Changing a nanobody against an FAD/FMN-containing dehydrogenase

The target is an FAD/FMN-containing dehydrogenase from Piscirickettsiaceae, possibly a single domain of it.

Target sequence: MVFKKLMYATLLSGAVLFSQTAIADALQLKPQSFETQFDQTLSLDAQTQWVIFSTTKDGGNWVKETFAKLEFNEATLDSKHLLYVADIHKMPSFISKMFAIPKMRDYGFPIALDKEGEGTQDWPTQENAVNVYQLNQLEVVKTLHFANQADLENFLKGI

Starting nanobody, numbered sequentially: QVQLQESGGGLVQAGGSLRLSCAASGTTSSILATGWYRQAPGKERELVAGISTGGGTYYADSVKSRFTISRDNAKNTVYLQMNSLKPEDTAVYYCAAADRRNLYKLYWGQGTQVTVSS

Backbone model:
Amino acid sequence: MVFKKLMYATLLSGAVLFSQTAIADALQLKPQSFETQFDQTLSLDAQTQWVIFSTTKDGGNWVKETFAKLEFNEATLDSKHLLYVADIHKMPSFISKMFAIPKMRDYGFPIALDKEGEGTQDWPTQENAVNVYQLNQLEVVKTLHFANQADLENFLKGI
Amino acid sequence: QVQLQESGGGLVQAGGSLRLSCAASGTTSSILATGWYRQAPGKERELVAGISTGGGTYYADSVKSRFTISRDNAKNTVYLQMNSLKPEDTAVYYCAAADRRNLYKLYWGQGTQVTVSS
């Protein structure tokens, strides 16, 4: 919700506008670490500038195909301060351990895995989309949701 | 539809061995992998071992080197050989199968009790 003028219509000690609000849009992500598919650690910290976040198999596939097409690899992610996080907690552990994680080891980039769903549960998420956050010192300054691979590709070309 | 039937559970002394069997029926050609979970009293169900149709295996750290999973494709049956059993292995053991048509759904057997006495 955007225009502060909506809320101030009700309340009046010298301001006309409608009560408010700094901010529904001001979200601070908690610093934390994730294990990758290679059993190494990636961190969400104050240097992180972009987070890509997927919660479904389709979203994960869109990210993988986009990274392949744009030739994003570990060095690319590091230079852009870009963290790719996948929430895989809804996948039965049998499937993630037998198939998903081993397959991810064939990718040319690391994935920060939220295996339990707790580290990302408060993130602004659209389930059938790939979520992208622009951060400044862990503050979310922009939130995007991409419901298809082509739109994700077009966005990531420009960063 | 896939149906799974476990067998081979029972009472065994510590240090002993058991072999569990999981026979699959129904649309078994859609099975991608079969595995074993166990649930001890008062604990959550945990994955113990798995085997894919491509031959890949998984073992939980608590059972590595003691348990071996194998498959007989002609019988549509997966086996869990359990050696050097400990009282901590006491649980209901459940067979589970992953279907390539929906990876978020597992088919489950009814469970078979394994009791390891000290």
């Amino acid at each position: 919700m955007v225009f502060k003028k909506l809320m101030y219509a009700t309340l009046l000690s010298g301001a006309v506008l409608f009560s408010q609000t700094a901010i529904a849009d001001a979200l601070q992500l908690k610093p934390q670490s994730f294990e990758t598919q290679f059993d190494q650690t990636l961190s969400l910290d104050a240097q992180t500038q972009w987070v890509i976040f997927s919660t479904t198999k389709d979203g994960g596939n869109w990210v993988k195909e986009t990274f392949a097409k744009l030739e994003f690899n570990e060095a690319t992610l590091d230079s852009k301060h870009l963290l790719y996080v996948a929430d895989i907690h809804k996948m039965p552990s049998f499937i993630s351990k037998m198939f998903a994680i081993p397959k991810m080891r064939d990718y040319g980039f690391p994935i920060a895995l939220d295996k339990e769903g707790e580290g990302t549960q408060d993130w602004p998420t659209q389930e059938n989309a790939v979520n992208v956050y622009q951060l400044n010192q862990l503050e979310v300054v922009k939130t995007l949701h991409f419901a298809n691979q082509a739109d994700l590709e077009n966005f990531l070309k420009g960063i | 539809q896939v149906q799974l039937q476990e067998s081979g559970g029972g009472l065994v002394q510590a240090g002993g061995s058991l072999r569990l069997s999981c026979a699959a029926s129904g649309t078994t050609s859609s099975i991608l992998a079969t595995g074993w979970y166990r649930q001890a009293p008062g604990k959550e169900r945990e994955l113990v071992a798995g085997i894919s149709t491509g031959g890949g295996t998984y073992y939980a750290d608590s059972v590595k080197s003691r348990f071996t999973i194998s498959r007989d494709n002609a019988k549509n049956t997966v086996y869990l050989q359990m050696n050097s059993l400990k009282p901590e292995d006491t649980a209901v053991y459940y067979c589970a199968a992953a279907d390539r048509r929906n990876l978020y759904k597992l088919y489950w057997g009814q469970g078979t009790q394994v009791t390891v006495s000290s």

All structures and binding effects described here are predicted by computation, not measured.

The first variant changes the binder's Leu103 to Ile and Tyr104 to Arg, both in CDR3. Predicted binding is unchanged. Ile103 settles against target Ile95, while Arg104 gives up the tyrosine's packing on target Lys90 and Met91. Gain and loss may cancel, and the starting design remains the reference.

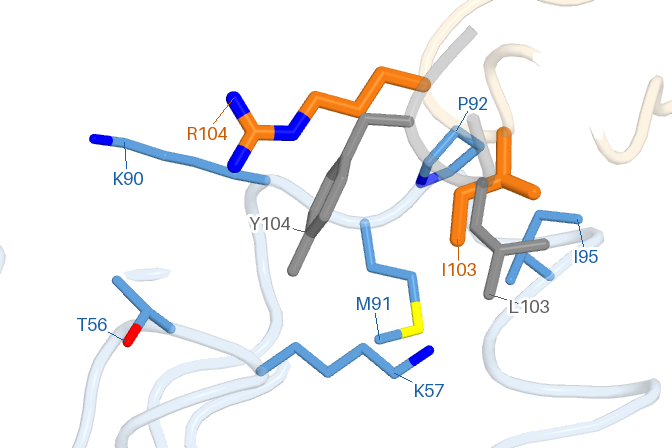
Leu103 to Ile and Tyr104 to Arg near target Lys90, Met91 and Ile95, with old side chains gray, new ones orange and target residues blue. Dashes in these pictures mark polar contacts in a single prediction; a bond that most other predictions lack is treated as absent in the text.

With Tyr58 to Asp in CDR2 and Tyr104 to Phe, the design ranks lower. Asp58 trades packing on target Lys97 and Met98 for a salt bridge to that lysine. Phe104 keeps the tyrosine's partners but lacks its hydroxyl. Either change could be responsible.

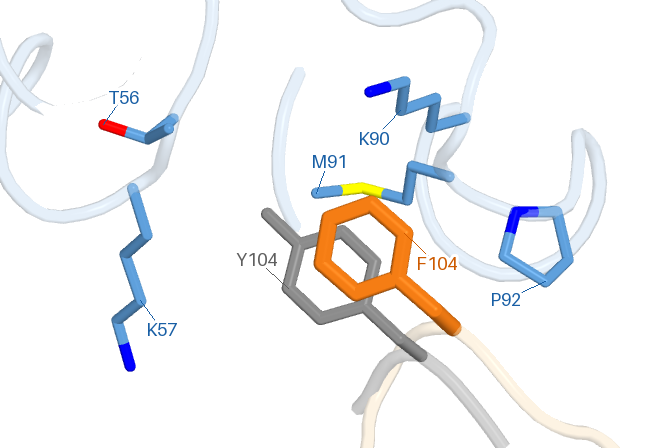
Tyr104 to Phe near target Lys90 and Met91.

Thr34 to Ser in CDR1, paired with Tyr58 to Arg, is predicted to be very damaging, and no reliable complex emerges. Thr34 only grazes target Phe94 in the reference. Arg58 would bring a positive charge near target Lys97, so repulsion is one possible cause.

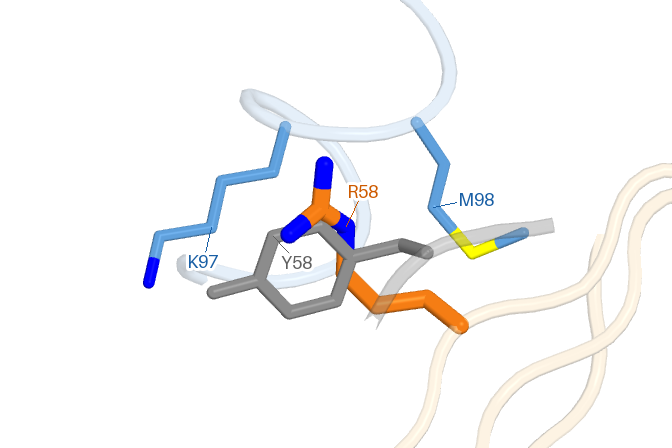
Tyr58 to Arg near target Lys97 and Met98.

The next variant combines Gly56 to Arg with Tyr58 to Asp, both in CDR2, and predicted affinity rises. Where glycine hardly reached target Met98, Arg56 packs against it and hydrogen-bonds to its backbone. Asp58 again pairs with target Lys97. The arginine plausibly replaces the packing lost with Tyr58. This variant becomes the reference.

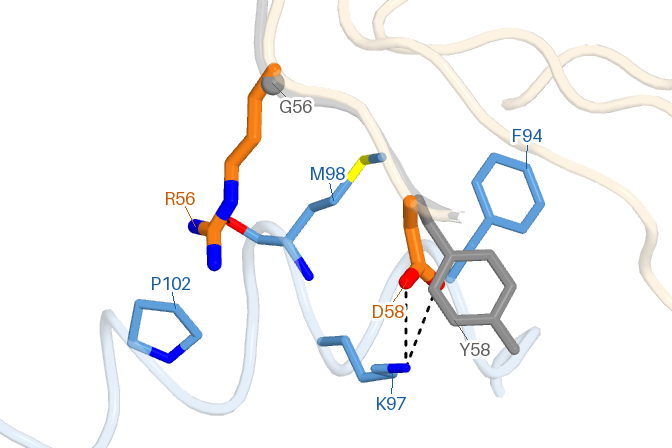
Gly56 to Arg and Tyr58 to Asp near target Lys97 and Met98, with the old binder laid onto the new pose.

Changing Gly50 to Arg in CDR2 and Tyr104 to Trp gives a design that ranks far lower and has no dependable pose. Gly50 lies just at the edge of target Phe94 and Met98, and a long side chain may be hard to accommodate in this reference.

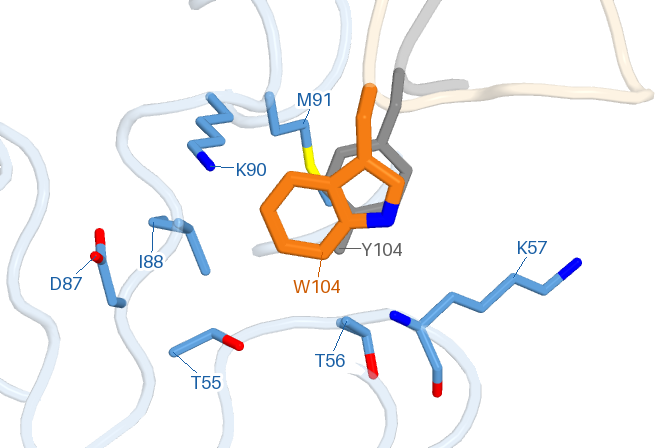
Tyr104 to Trp near target Lys57, Ile88 and Met91.

Predicted binding is greatly reduced by Ala33 to Phe in CDR1 together with Tyr104 to Phe. Alanine touches target Phe99, whereas Phe33 also reaches target Phe94, Ile95 and Met98. Phe104 lets go of target Lys90. The added contacts do not explain the decline, although the larger residue at 33 may crowd the interface.

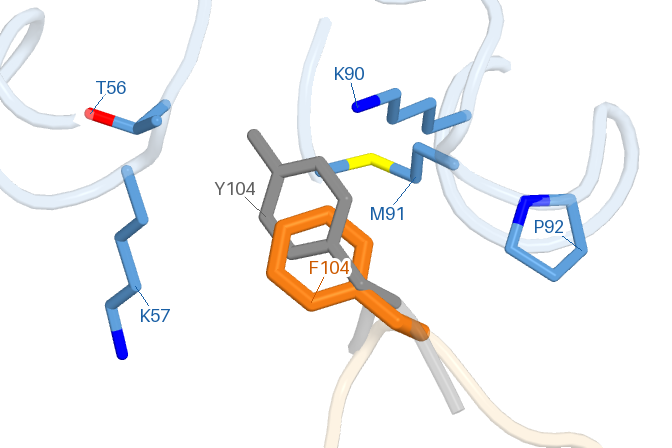
Tyr104 to Phe near target Lys57, Lys90 and Met91.

A variant with Ser52 to Tyr in CDR2 and Tyr104 to Trp is far inferior by the score. Tyr52 meets target Phe94 and Met98 in place of the serine's partner, Phe99. Trp104 spreads across more surface, but the Arg56 hydrogen bond and Asp58 salt bridge disappear, suggesting that CDR2 sits less well.

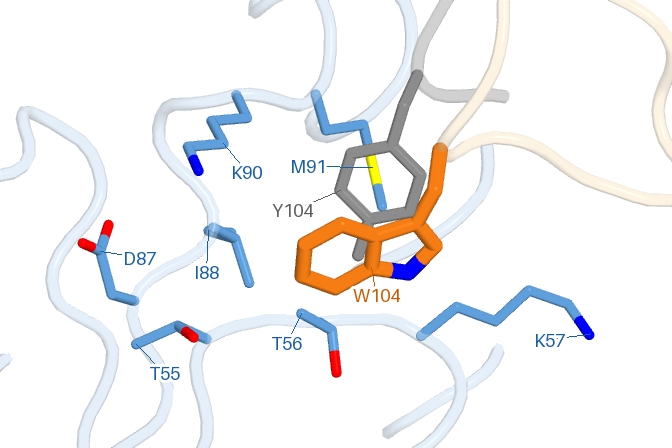
Tyr104 to Trp near target Thr55, Lys57 and Ile88.

Tyr104 to Trp with Lys105 to Arg is predicted to be tolerated. The larger ring keeps target Lys57, Lys90 and Met91 and adds Thr56 and Ile88, while neither residue at 105 makes lasting contact. Tryptophan therefore seems to fit, which shifts suspicion for the earlier losses toward its partner changes. The reference stays the same.

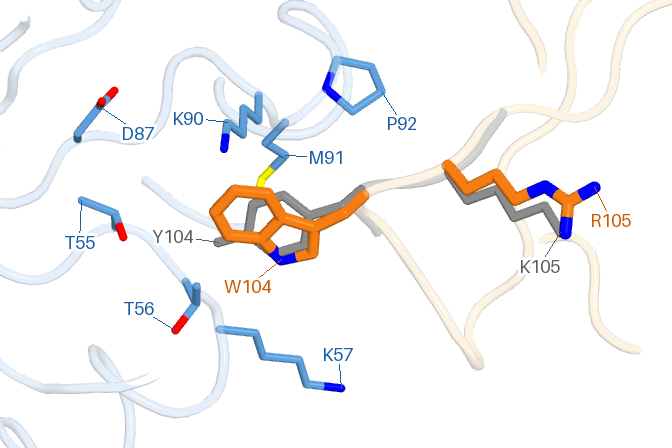
Tyr104 to Trp and Lys105 to Arg near target Thr56, Lys57 and Met91.

When Gly50 to Arg is combined with Arg101 to Asp in CDR3, predicted affinity falls sharply and the pose is again uncertain. Arg101 has no persistent target contact to lose, so the likelier difficulty is fitting Arg50 into these surroundings.

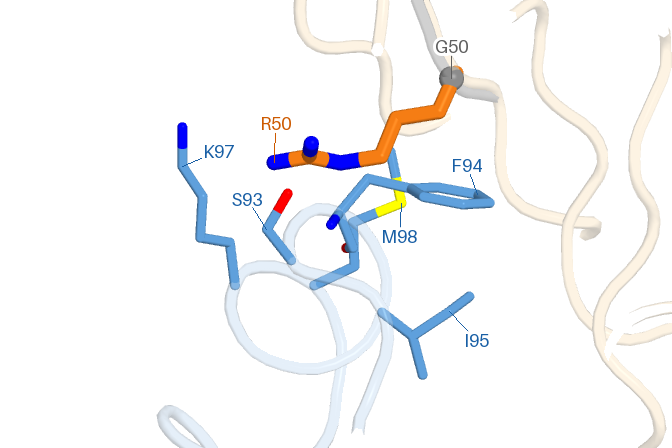
Gly50 to Arg near target Phe94 and Met98, with the variant laid onto the earlier pose.

Asp58 to Val and Leu103 to Tyr leave predicted binding unchanged. Val58 exchanges the salt bridge for packing on target Lys97 and Met98, and Tyr103 rests on target Ile95 as leucine did. The salt bridge thus appears replaceable, though neither change is kept.

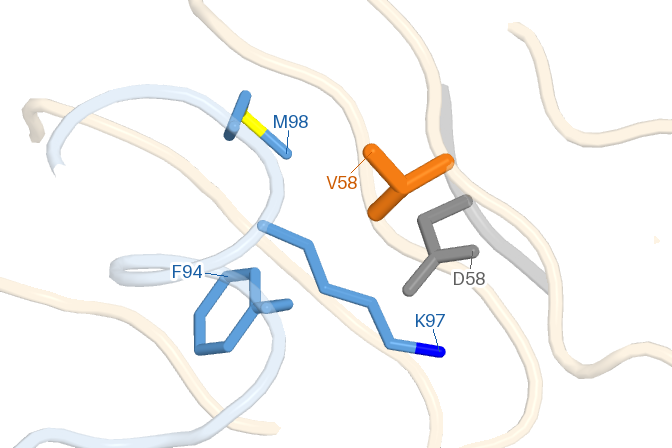
Asp58 to Val near target Lys97 and Met98.

The pairing of Ile51 to Asp in CDR2 with Leu106 to Trp in CDR3 ranks much lower. Position 51 only brushes the target before and after, and Trp106 adds target Ile95 to the leucine's partners, Pro92 and Phe94. These contacts offer no explanation. Ile51 usually faces a nanobody's core, where a charge could disturb the fold.

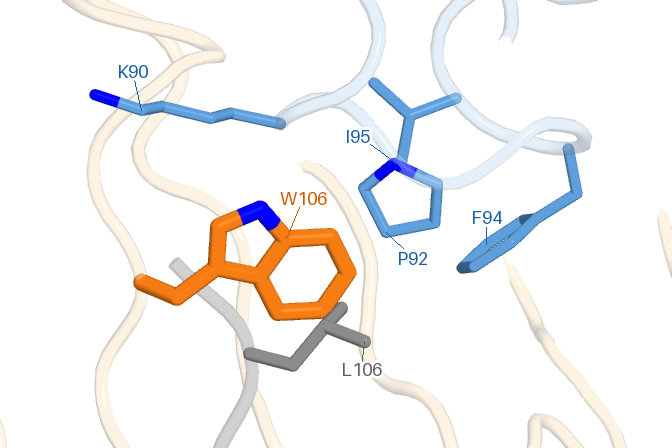
Leu106 to Trp near target Pro92, Phe94 and Ile95.

Ala33 to Phe, now with Tyr104 to Trp, is predicted to be severely damaging. Phe33 extends from target Phe99 to Phe94 and Ile95, and Trp104 again makes broad contact. Since Trp104 was tolerated beside Arg105 and both Phe33 variants fare badly, position 33 probably needs to stay small.

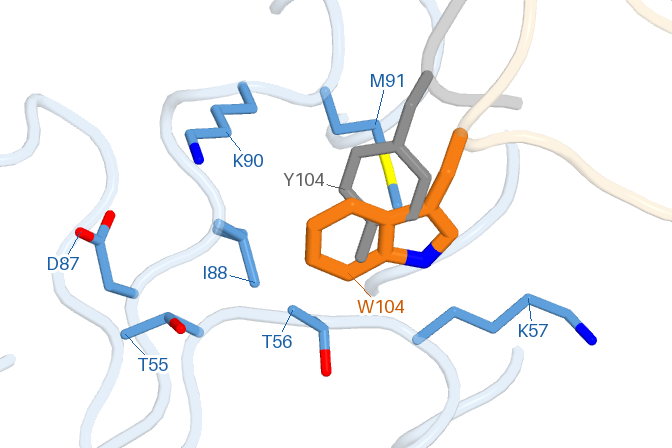
Tyr104 to Trp near target Thr55, Ile88 and Met91.

With Ala98 to Val in CDR3 and Tyr104 to Trp, predicted binding is improved. Valine presents more nonpolar surface than alanine to the same target residue, Ile95. Trp104 adds target Thr55, Thr56 and Ile88 to the tyrosine's contacts, and the Arg101 backbone hydrogen-bonds to target Lys57. Trp104 brought no gain earlier, so Val98 probably contributes, alone or through the combination. Both changes enter the reference.

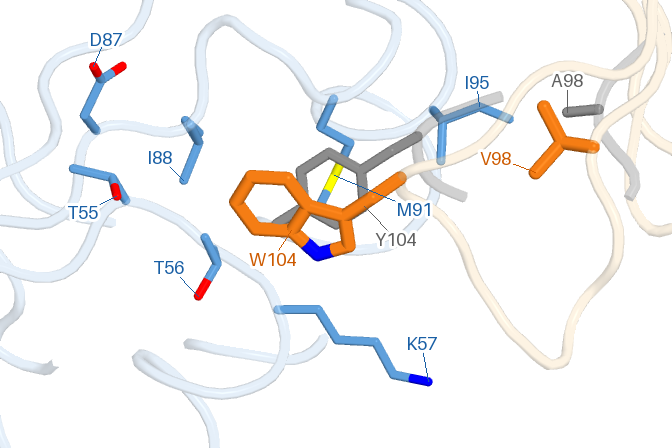
Ala98 to Val and Tyr104 to Trp near target Ile88, Met91 and Ile95.

Gly50 to Arg and Ser52 to Tyr are next made together, and the variant ranks higher. Arg50 packs on target Phe94, as arginine's flat end can against an aromatic ring. Tyr52 keeps the serine's contact with target Phe99 and adds Met98. Val98 now reaches both phenylalanines, while the binder's Tyr37, Leu47 and Asp58 release target Phe94. Each change previously appeared only in much poorer variants, so the benefit seems to depend on their pairing or on the remodelled CDR3. This is the new reference.

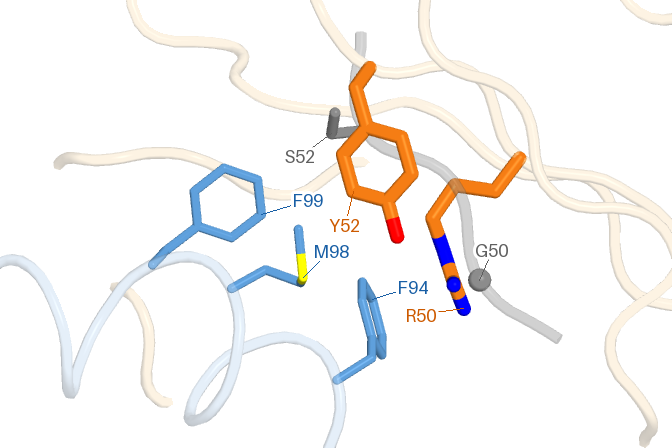
Gly50 to Arg and Ser52 to Tyr near target Phe94, Met98 and Phe99.

Asn102 to Asp and Lys105 to Arg, both in CDR3, are predicted to be tolerated. Asp102 retains the asparagine's packing on target Lys57 and adds a salt bridge, while position 105 stays peripheral. An exposed ion pair may gain little because both charges must shed water. The reference is retained.

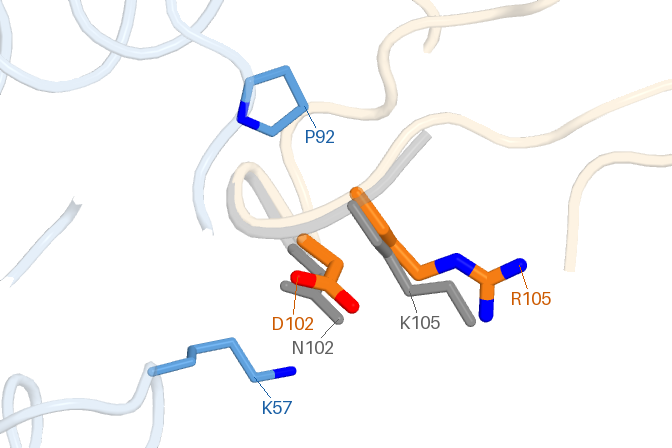
Asn102 to Asp and Lys105 to Arg near target Lys57 and Pro92.

A variant carrying Arg101 to Asp and Asn102 to Asp ranks level with the reference and does not replace it. Asp102 forms the same salt bridge to target Lys57, which position 101 merely skims with either charge. Extra negative charge here brings no evident reward.

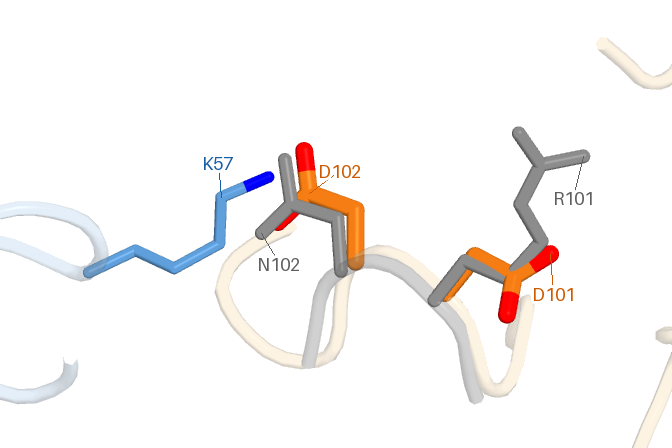
Arg101 to Asp and Asn102 to Asp near target Lys57.

Predicted affinity falls steeply with Leu103 to Val and Leu106 to Met, and no trustworthy pose is found. In the reference, Leu103 covers target Ile95, Phe99 and Ala100, and Leu106 covers target Phe94 and Ile95. Valine may be too short, or methionine too flexible, to preserve this packing.

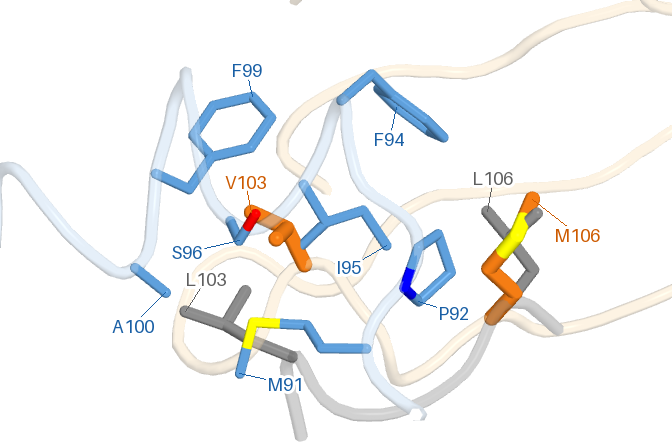
Leu103 to Val and Leu106 to Met near target Phe94, Ile95 and Phe99, with the variant laid onto the earlier pose.

Leu103 to Glu with Trp104 to Gln is far inferior by the score, again without a credible complex. Glutamate would put a charge against the leucine's nonpolar partners, and glutamine lacks the broad ring that lies on target Ile88 and Met91. Losing both hydrophobic side chains is the likely cause.

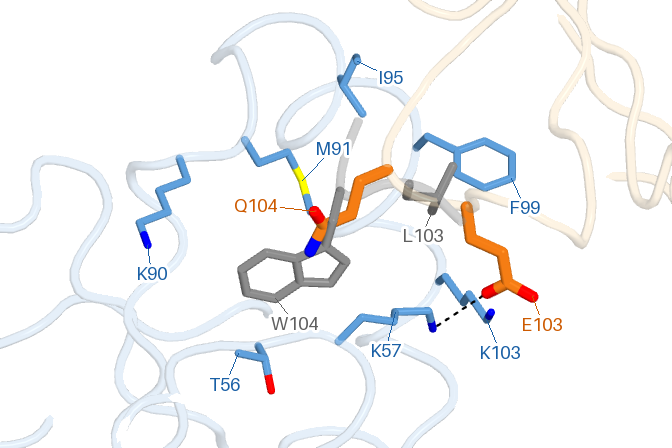
Leu103 to Glu and Trp104 to Gln near target Met91, Ile95 and Phe99.

The best design overall carries Arg50, Tyr52, Arg56, Asp58, Val98 and Trp104. It ranks far higher than the start, and its interface is predicted with confidence.

Final sequence: QVQLQESGGGLVQAGGSLRLSCAASGTTSSILATGWYRQAPGKERELVARIYTGGRTDYADSVKSRFTISRDNAKNTVYLQMNSLKPEDTAVYYCAAVDRRNLWKLYWGQGTQVTVSS

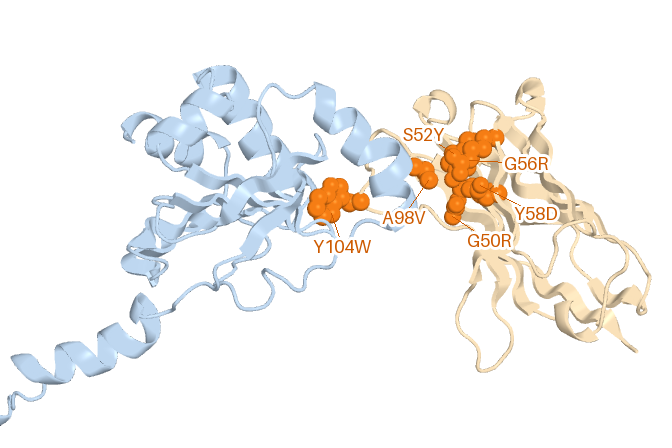
The final complex, with the target pale blue, the binder pale orange and side chains that differ from the start as orange spheres.

The predictions favor a binder that covers the target's hydrophobic helical patch of Phe94, Ile95, Met98, Phe99 and Ala100. Aliphatic residues at binder positions 32, 98, 103 and 106 suit it, together with a small Ala33 and the pair Arg50 and Tyr52. A broad aromatic ring at 104 suits the neighboring target surface of Thr55, Thr56, Lys57, Ile88, Lys90 and Met91. Arg56 and Asp58 help as a pair along the way but are not among the final design's main contacts, and salt bridges to target Lys57 or Lys97 appear optional.

The predictions argue against bulk at 33, against making 103 and 104 polar together, and against Arg50 or Tyr52 without their supporting changes. Asp51, Arg58, Val103, Met106 and Trp106 also call for caution, although each was tested only alongside another change.